Scientist: The starting design is a nanobody against the SUKH-3 immunity protein of an Actinomycetes toxin-antitoxin system.

Target: MTRAAATGYDGLSSRQPPESELRAFLRDCFALGDEELFVGHADRVTEALAAIPADARFAAFCTYREVSGHFAMAFDVGIEGRLAERVGRREFAVRLAACFATYVLYGDTEPPGLWSLIRPDGSHLLAALHEDDDRYLLDVVTAPLPDKPGVRVDESLWQVH

Nanobody: QLQLVESGGGLVQAGGSLRLSCTASGFGFIMGWFRQGPGKEREFVASIFWIVGITYYADSVKGRFTISRDNAKNTLYLQMNSLKSEDTAVYYCAAVDYFSISASYDPDEYDYWGKGTRVTVSS

Predicted complex (target, then binder):
Amino acid sequence: MTRAAATGYDGLSSRQPPESELRAFLRDCFALGDEELFVGHADRVTEALAAIPADARFAAFCTYREVSGHFAMAFDVGIEGRLAERVGRREFAVRLAACFATYVLYGDTEPPGLWSLIRPDGSHLLAALHEDDDRYLLDVVTAPLPDKPGVRVDESLWQVH
Amino acid sequence: QLQLVESGGGLVQAGGSLRLSCTASGFGFIMGWFRQGPGKEREFVASIFWIVGITYYADSVKGRFTISRDNAKNTLYLQMNSLKSEDTAVYYCAAVDYFSISASYDPDEYDYWGKGTRVTVSS
């Protein structure tokens, strides 16, 4: 019997919630006990892991770090396959966006240069992103962002995806 | 099913260098290199925790080997420098499907294995 493989849900959020709130979100989203979930800042993970028993097992492992531009946080979440079967990548992004009233950007498509952008209401846009040394700027999106009026709108991006 | 394909093995003189590659078809929490020399049991060489980039090395290779990753190519590397005859082995790429520090260096905990690539170090 083949079990589902682990996967990673990485992306960007326009807001950075407190770590305790991110932990609570992940715990609820994946229905995990506290001992099954690790959440920590990317720069402090080595120190944090030194305080944990070597045989501790995590079903979900999340790191985050600060970024700049139109986004404030980059996140990486590794999850066991059984969790991915219950909550897919888009559903995860929709829940995250709603929970923190944030834009969530992620990439899992093979087309060049386009990303999925989830708005707080759960709607899905396509976006072109410019990145330089952890500075992330939305170049083009498929629908207006009221709080980012300088970002260009080009609905035709849907035609290339 | 995670598939792992190693490459880069070959014949090299003692003191030389070689870089192994392992292309993965998916995600592994932990990726590792193991080796099996003639008449020996399979032994841990190096591992990397994919998300965080934390690495562990067997004492016999510390300072000579470097494990690294390329997320864009979904590829794991092992840079082997200052090679010795005792490094002669078939090298295997492997992956663990959950997070545990102790699992990272235990071959019995690795669920996915490549077919291996042969490294021969001549004097």

How does it sit?

Colleague: None of these binders has been made or assayed, so structures and outcomes alike are predictions. Numbering runs sequentially along each chain, without an antibody scheme.

The binder's F27 and F29 cover the target's A6 to G8 and G78 to E80. Binder V52, I54, F99 and I101 meet a largely hydrophobic surface around target V45, L49 and F61. Binder residues 99 to 102 hydrogen-bond to the target's backbone, while D97 and D111 form salt bridges with target R3.

Scientist: Binder I54 rests against target V45 and T46. What does I54Y do?

Colleague: It is predicted to diminish binding sharply. The mutant has no reliable placement, perhaps because the ring is too bulky beside that helix.

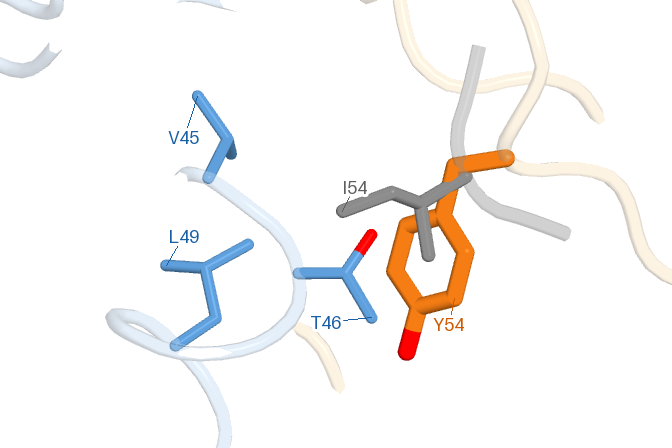
I54Y beside target V45, T46 and L49, with the old side chain gray, the new one orange and target residues blue. Throughout, dashed lines are the polar contacts of just the one model drawn; the description keeps to bonds found in a majority of the models.

Scientist: And S100A, where the serine hydrogen-bonds to the backbone of target A54?

Colleague: That is predicted to be advantageous, and it becomes the baseline. Alanine grazes target A54 and A56, and binder I51 gains contact with target T63. The hydroxyl seems dispensable, and a smaller residue may let the loop settle better.

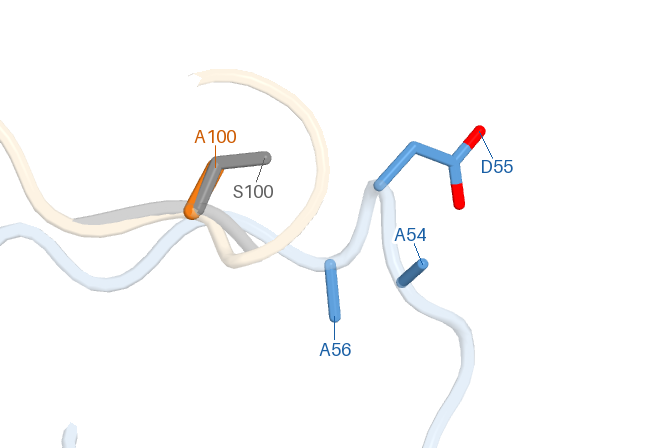
S100A near target A54, D55 and A56.

Scientist: What about Y98A with D111S? Y98 lies against target R57 and E80, while D111 now lacks a steady partner.

Colleague: The pair is predicted to be very damaging. A98 only brushes those residues, and binder I101 and S102 each lose a hydrogen bond to target A54, although binder E109 gains a salt bridge to target R57. Lost ring packing is a plausible cause, but neither substitution is isolated.

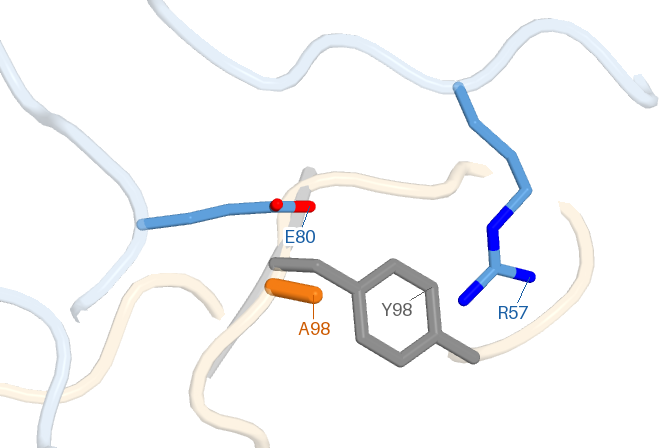
Y98A with target R57 and E80.

Scientist: V52 touches target V45 and F61. How does V52T fare?

Colleague: Predicted binding diminishes. Threonine keeps those contacts, but binder I101 loses its backbone bond to target A54. A hydroxyl probably suits this greasy patch less than a methyl does.

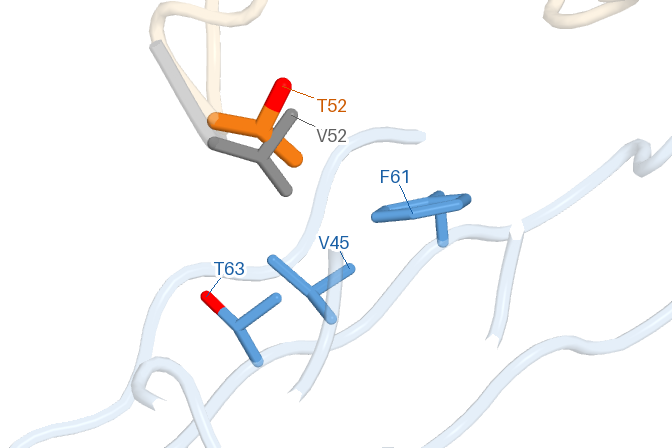
V52T among target V45, F61 and T63.

Scientist: Suppose the unpartnered D111 changes alone, as D111Y.

Colleague: This mutant is predicted to be highly damaging. Y111 leans on target R3, binder I51 reaches target G78, and binder Y98 hydrogen-bonds to target R57. However, binder F27 leaves G78, and I101 and S102 lose hydrogen bonds to target A54, which may outweigh the gains.

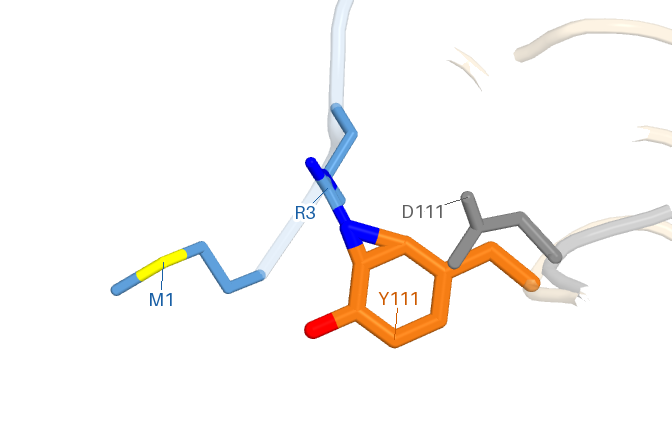
D111Y beside target M1 and R3.

Scientist: What if V52T, at target V45 and F61, comes with I101L? I101 touches target A54 and bonds to its backbone.

Colleague: Together they are predicted to diminish binding. T52 keeps its neighbours, and L101 touches target L49 and A54 without the backbone bond. Binder F99 loses L49 and S102 loses its packing against A54, suggesting a less snug loop.

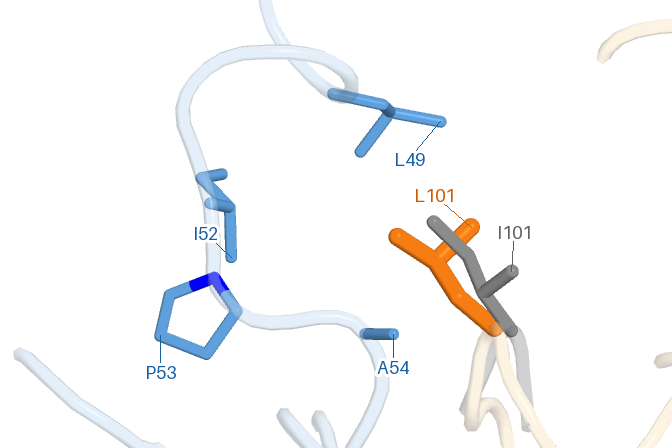
I101L with target L49, I52, P53 and A54.

Scientist: Consider F27L with F99R. F27 covers target A6, T7, G8 and G78. F99 sits among target L49, F58 and F61, bonding backbone to backbone with F58.

Colleague: The prediction is severely diminished binding, with no dependable pose. Burying a charge among hydrophobic residues is a likely cost, though losing the F27 ring could also matter.

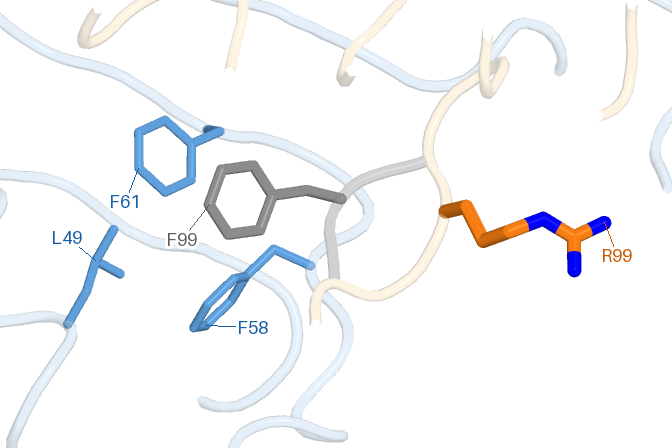
F99R laid onto the earlier design's pose, with target L49, F58 and F61.

Scientist: And I101L alone, at that contact with target A54?

Colleague: It is predicted to be very damaging. Leucine touches target L49 and A54, and binder I51 gains target G78, but the backbone bond to A54 disappears. Extra packing apparently cannot make up for it.

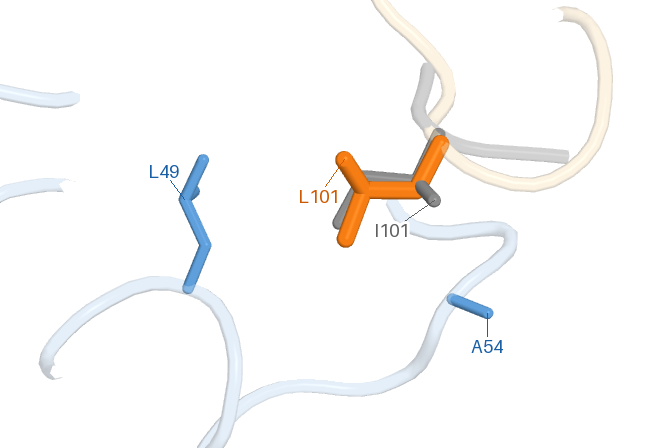
I101L beside target L49 and A54.

Scientist: E109 has no lasting target contact. What happens with E109K?

Colleague: The charge reversal is predicted to diminish binding greatly. Lysine has no steady partner either, so the contacts don't explain it.

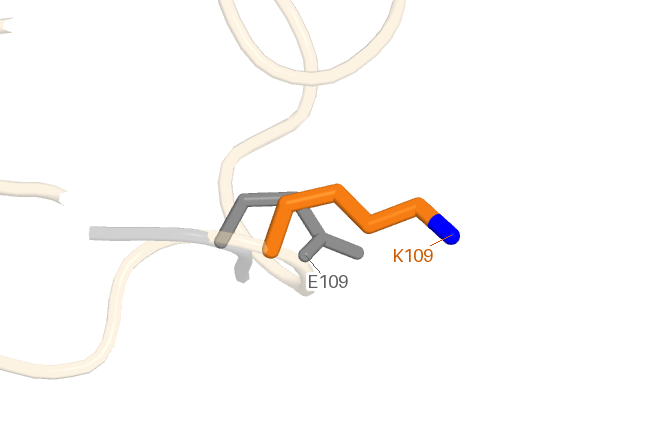
E109K, with no target residue close enough to draw.

Scientist: How about Y105P with D111Y? Neither old residue steadily touches the target.

Colleague: This combination is predicted to boost binding, and both join S100A in the baseline. Y111 rests on target R3, while P105 makes no steady contact. The hydrogen bonds lost with D111Y alone survive, so proline may shape the loop to accommodate the tyrosine.

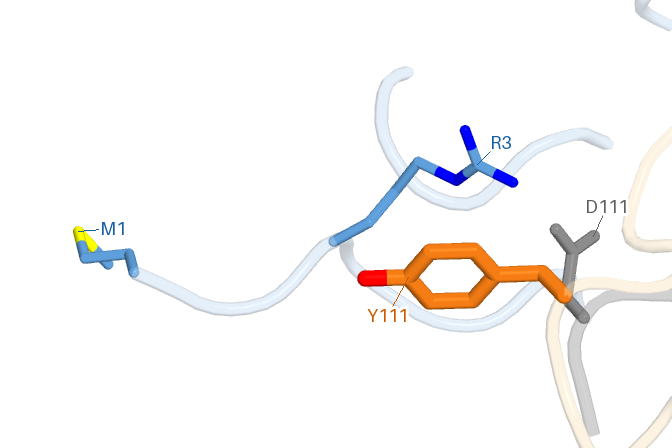
D111Y near target M1 and R3.

Scientist: D97 forms a salt bridge with target R3. What does D97Y give?

Colleague: It is predicted to be severely damaging. No convincing pose emerges, probably because tyrosine removes the charge pairing and adds bulk.

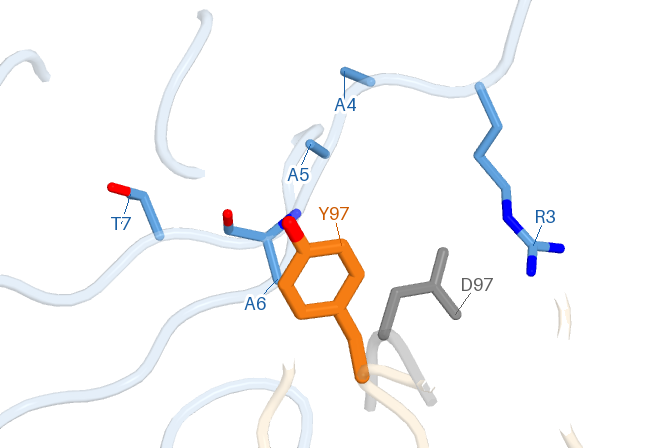
D97Y laid onto the earlier design's pose, with target R3 through T7.

Scientist: In this baseline, I101 touches target L49 and A54 and bonds to the A54 backbone. What does I101L do here?

Colleague: Here it is predicted to be advantageous, and it is carried forward. Leucine keeps both contacts and also the backbone bond, which the earlier leucine mutants lacked. Y105P and D111Y may let the loop fit its differently branched side chain without pulling away.

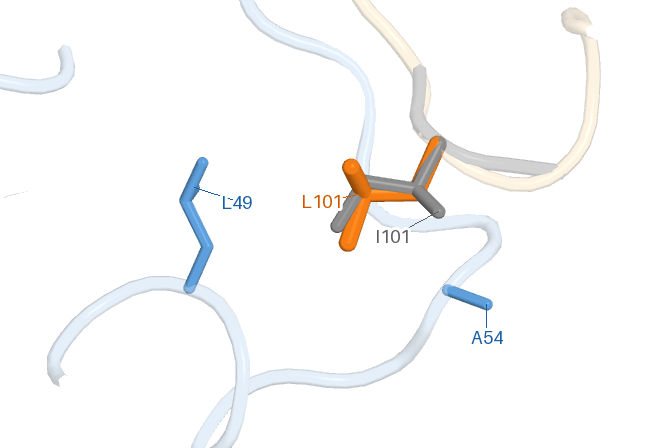
I101L with target L49 and A54.

Scientist: Take D97I with F99L. D97 pairs with target R3, and F99 contacts target L49, F58 and F61.

Colleague: Binding is predicted to diminish steeply, and the mutant cannot be placed reliably. Losing the acid, the aromatic ring or both could be responsible.

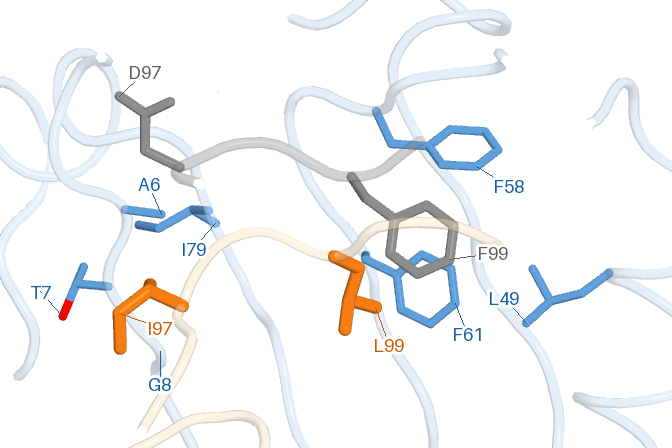
F99L and D97I with target A6 to G8, L49, F58, F61 and I79.

Scientist: What of Y98L, where the tyrosine lies against target R57 and E80?

Colleague: That substitution is predicted to be very damaging, leaving the pose uncertain. A flat ring with a polar tip may suit those long, charged side chains better than leucine or alanine does.

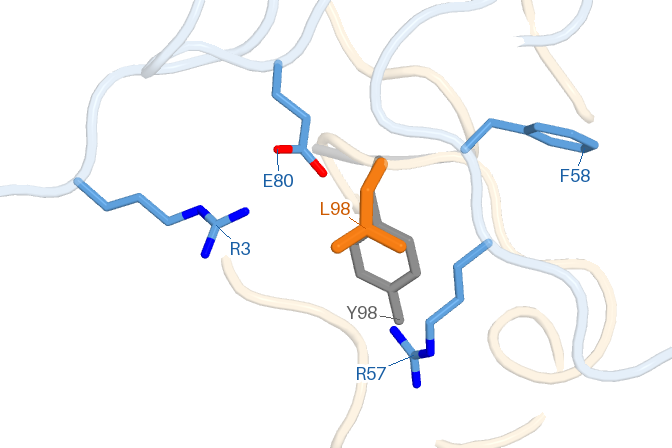
Y98L near target R3, R57, F58 and E80.

Scientist: And F27L with F29N? F27 still covers target A6 to G8 and G78, while F29 meets target A6, F61 and G78 to E80.

Colleague: They are predicted to diminish binding heavily. There is no trustworthy pose, and I suspect the smaller side chains cover these strands poorly, though their effects can't be separated.

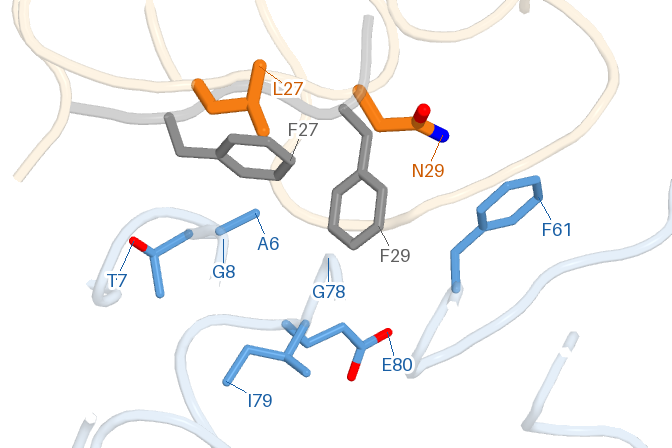
F29N and F27L with target A6 to G8, F61 and G78 to E80.

Scientist: What about A100G with Y112F? A100 skims target A54, A56 and R57. Y112 touches target A5 and hydrogen-bonds to the R3 backbone.

Colleague: The predicted effect is strongly damaging, with no settled placement. Phenylalanine lacks the hydrogen-bonding hydroxyl, and glycine may loosen the loop. Either could account for it.

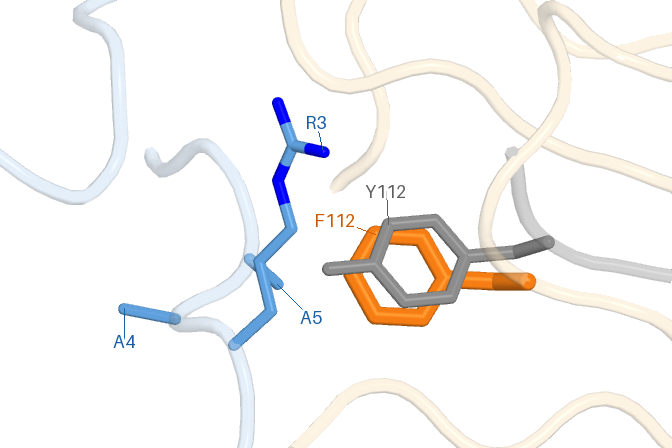
Y112F beside target R3, A4 and A5.

Scientist: Suppose F99Y comes with Y111D, altering the contacts with target L49, F58 and F61, and with R3, respectively.

Colleague: This is predicted to diminish binding greatly, and the pose is unresolved. A hydroxyl may be unwelcome in the hydrophobic patch, or the present loop may depend on Y111.

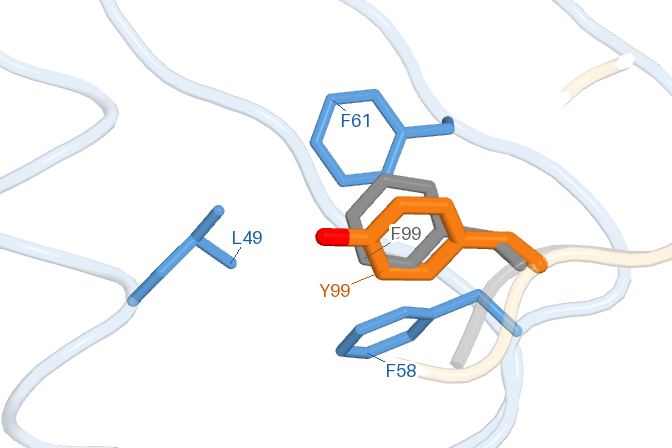
F99Y among target L49, F58 and F61.

Scientist: How does S104A with E109K fare? Neither old residue has a steady target contact.

Colleague: The pair is predicted to boost binding and enters the baseline. Neither new residue gains a steady partner, so contacts offer no explanation. E109K alone is predicted to be very damaging on the earlier baseline, and the difference could reflect S104A or the substitutions adopted in between.

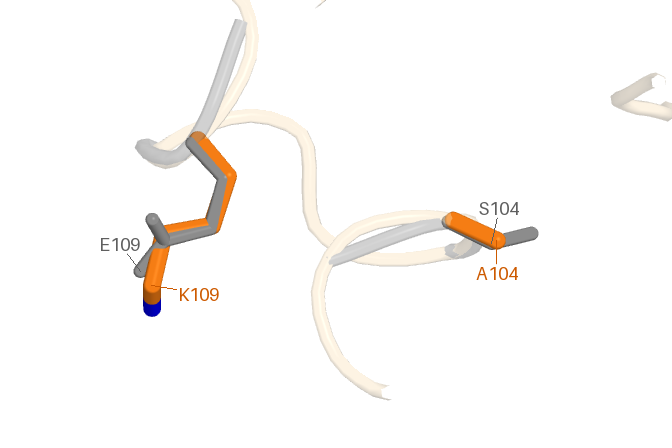
E109K and S104A, with no target residue close enough to draw.

Scientist: Which design is best overall?

Colleague: The one carrying S100A, I101L, S104A, Y105P, E109K and D111Y, which together are predicted to boost binding greatly over the start.

Its sequence is: QLQLVESGGGLVQAGGSLRLSCTASGFGFIMGWFRQGPGKEREFVASIFWIVGITYYADSVKGRFTISRDNAKNTLYLQMNSLKSEDTAVYYCAAVDYFALSAAPDPDKYYYWGKGTRVTVSS

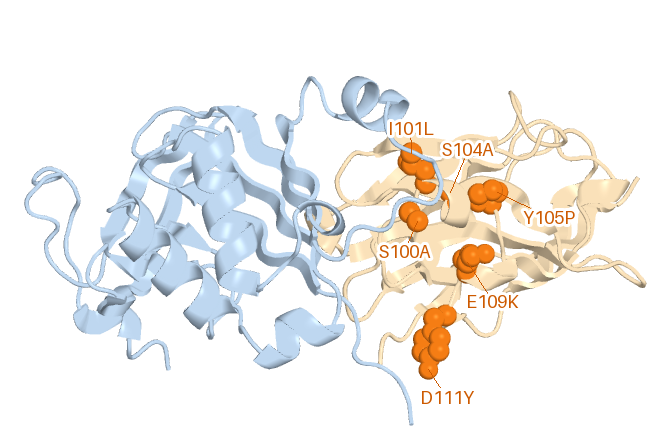
The whole final complex, with the target pale blue, the binder pale orange and side chains that differ from the start as orange spheres.

Scientist: So what does this target want from a binder?

Colleague: The predictions favor hydrophobic cover with polar anchors at its edges. On the binder, that means aromatic F27 and F29 over the target's strands and F99 against target L49, F58 and F61, though the evidence for those rings comes from paired substitutions. Aliphatic V52 and I54 suit the helix at target V45 and T46.

Around target R3, they favor an acid at binder position 97 and tyrosines at 111 and 112, while binder Y98 suits target R57 and E80. Near target A54, they favor alanine at binder 100 and intact backbone bonds from 101 and 102, with leucine at 101 helping only where its bond survives.

They argue against a bulky ring at binder 54, added polarity at 52 and probably 99, and trimming the interface aromatics. Binder L101, K109 and Y111 are favored only alongside other changes in their loop, so they are best judged in that context.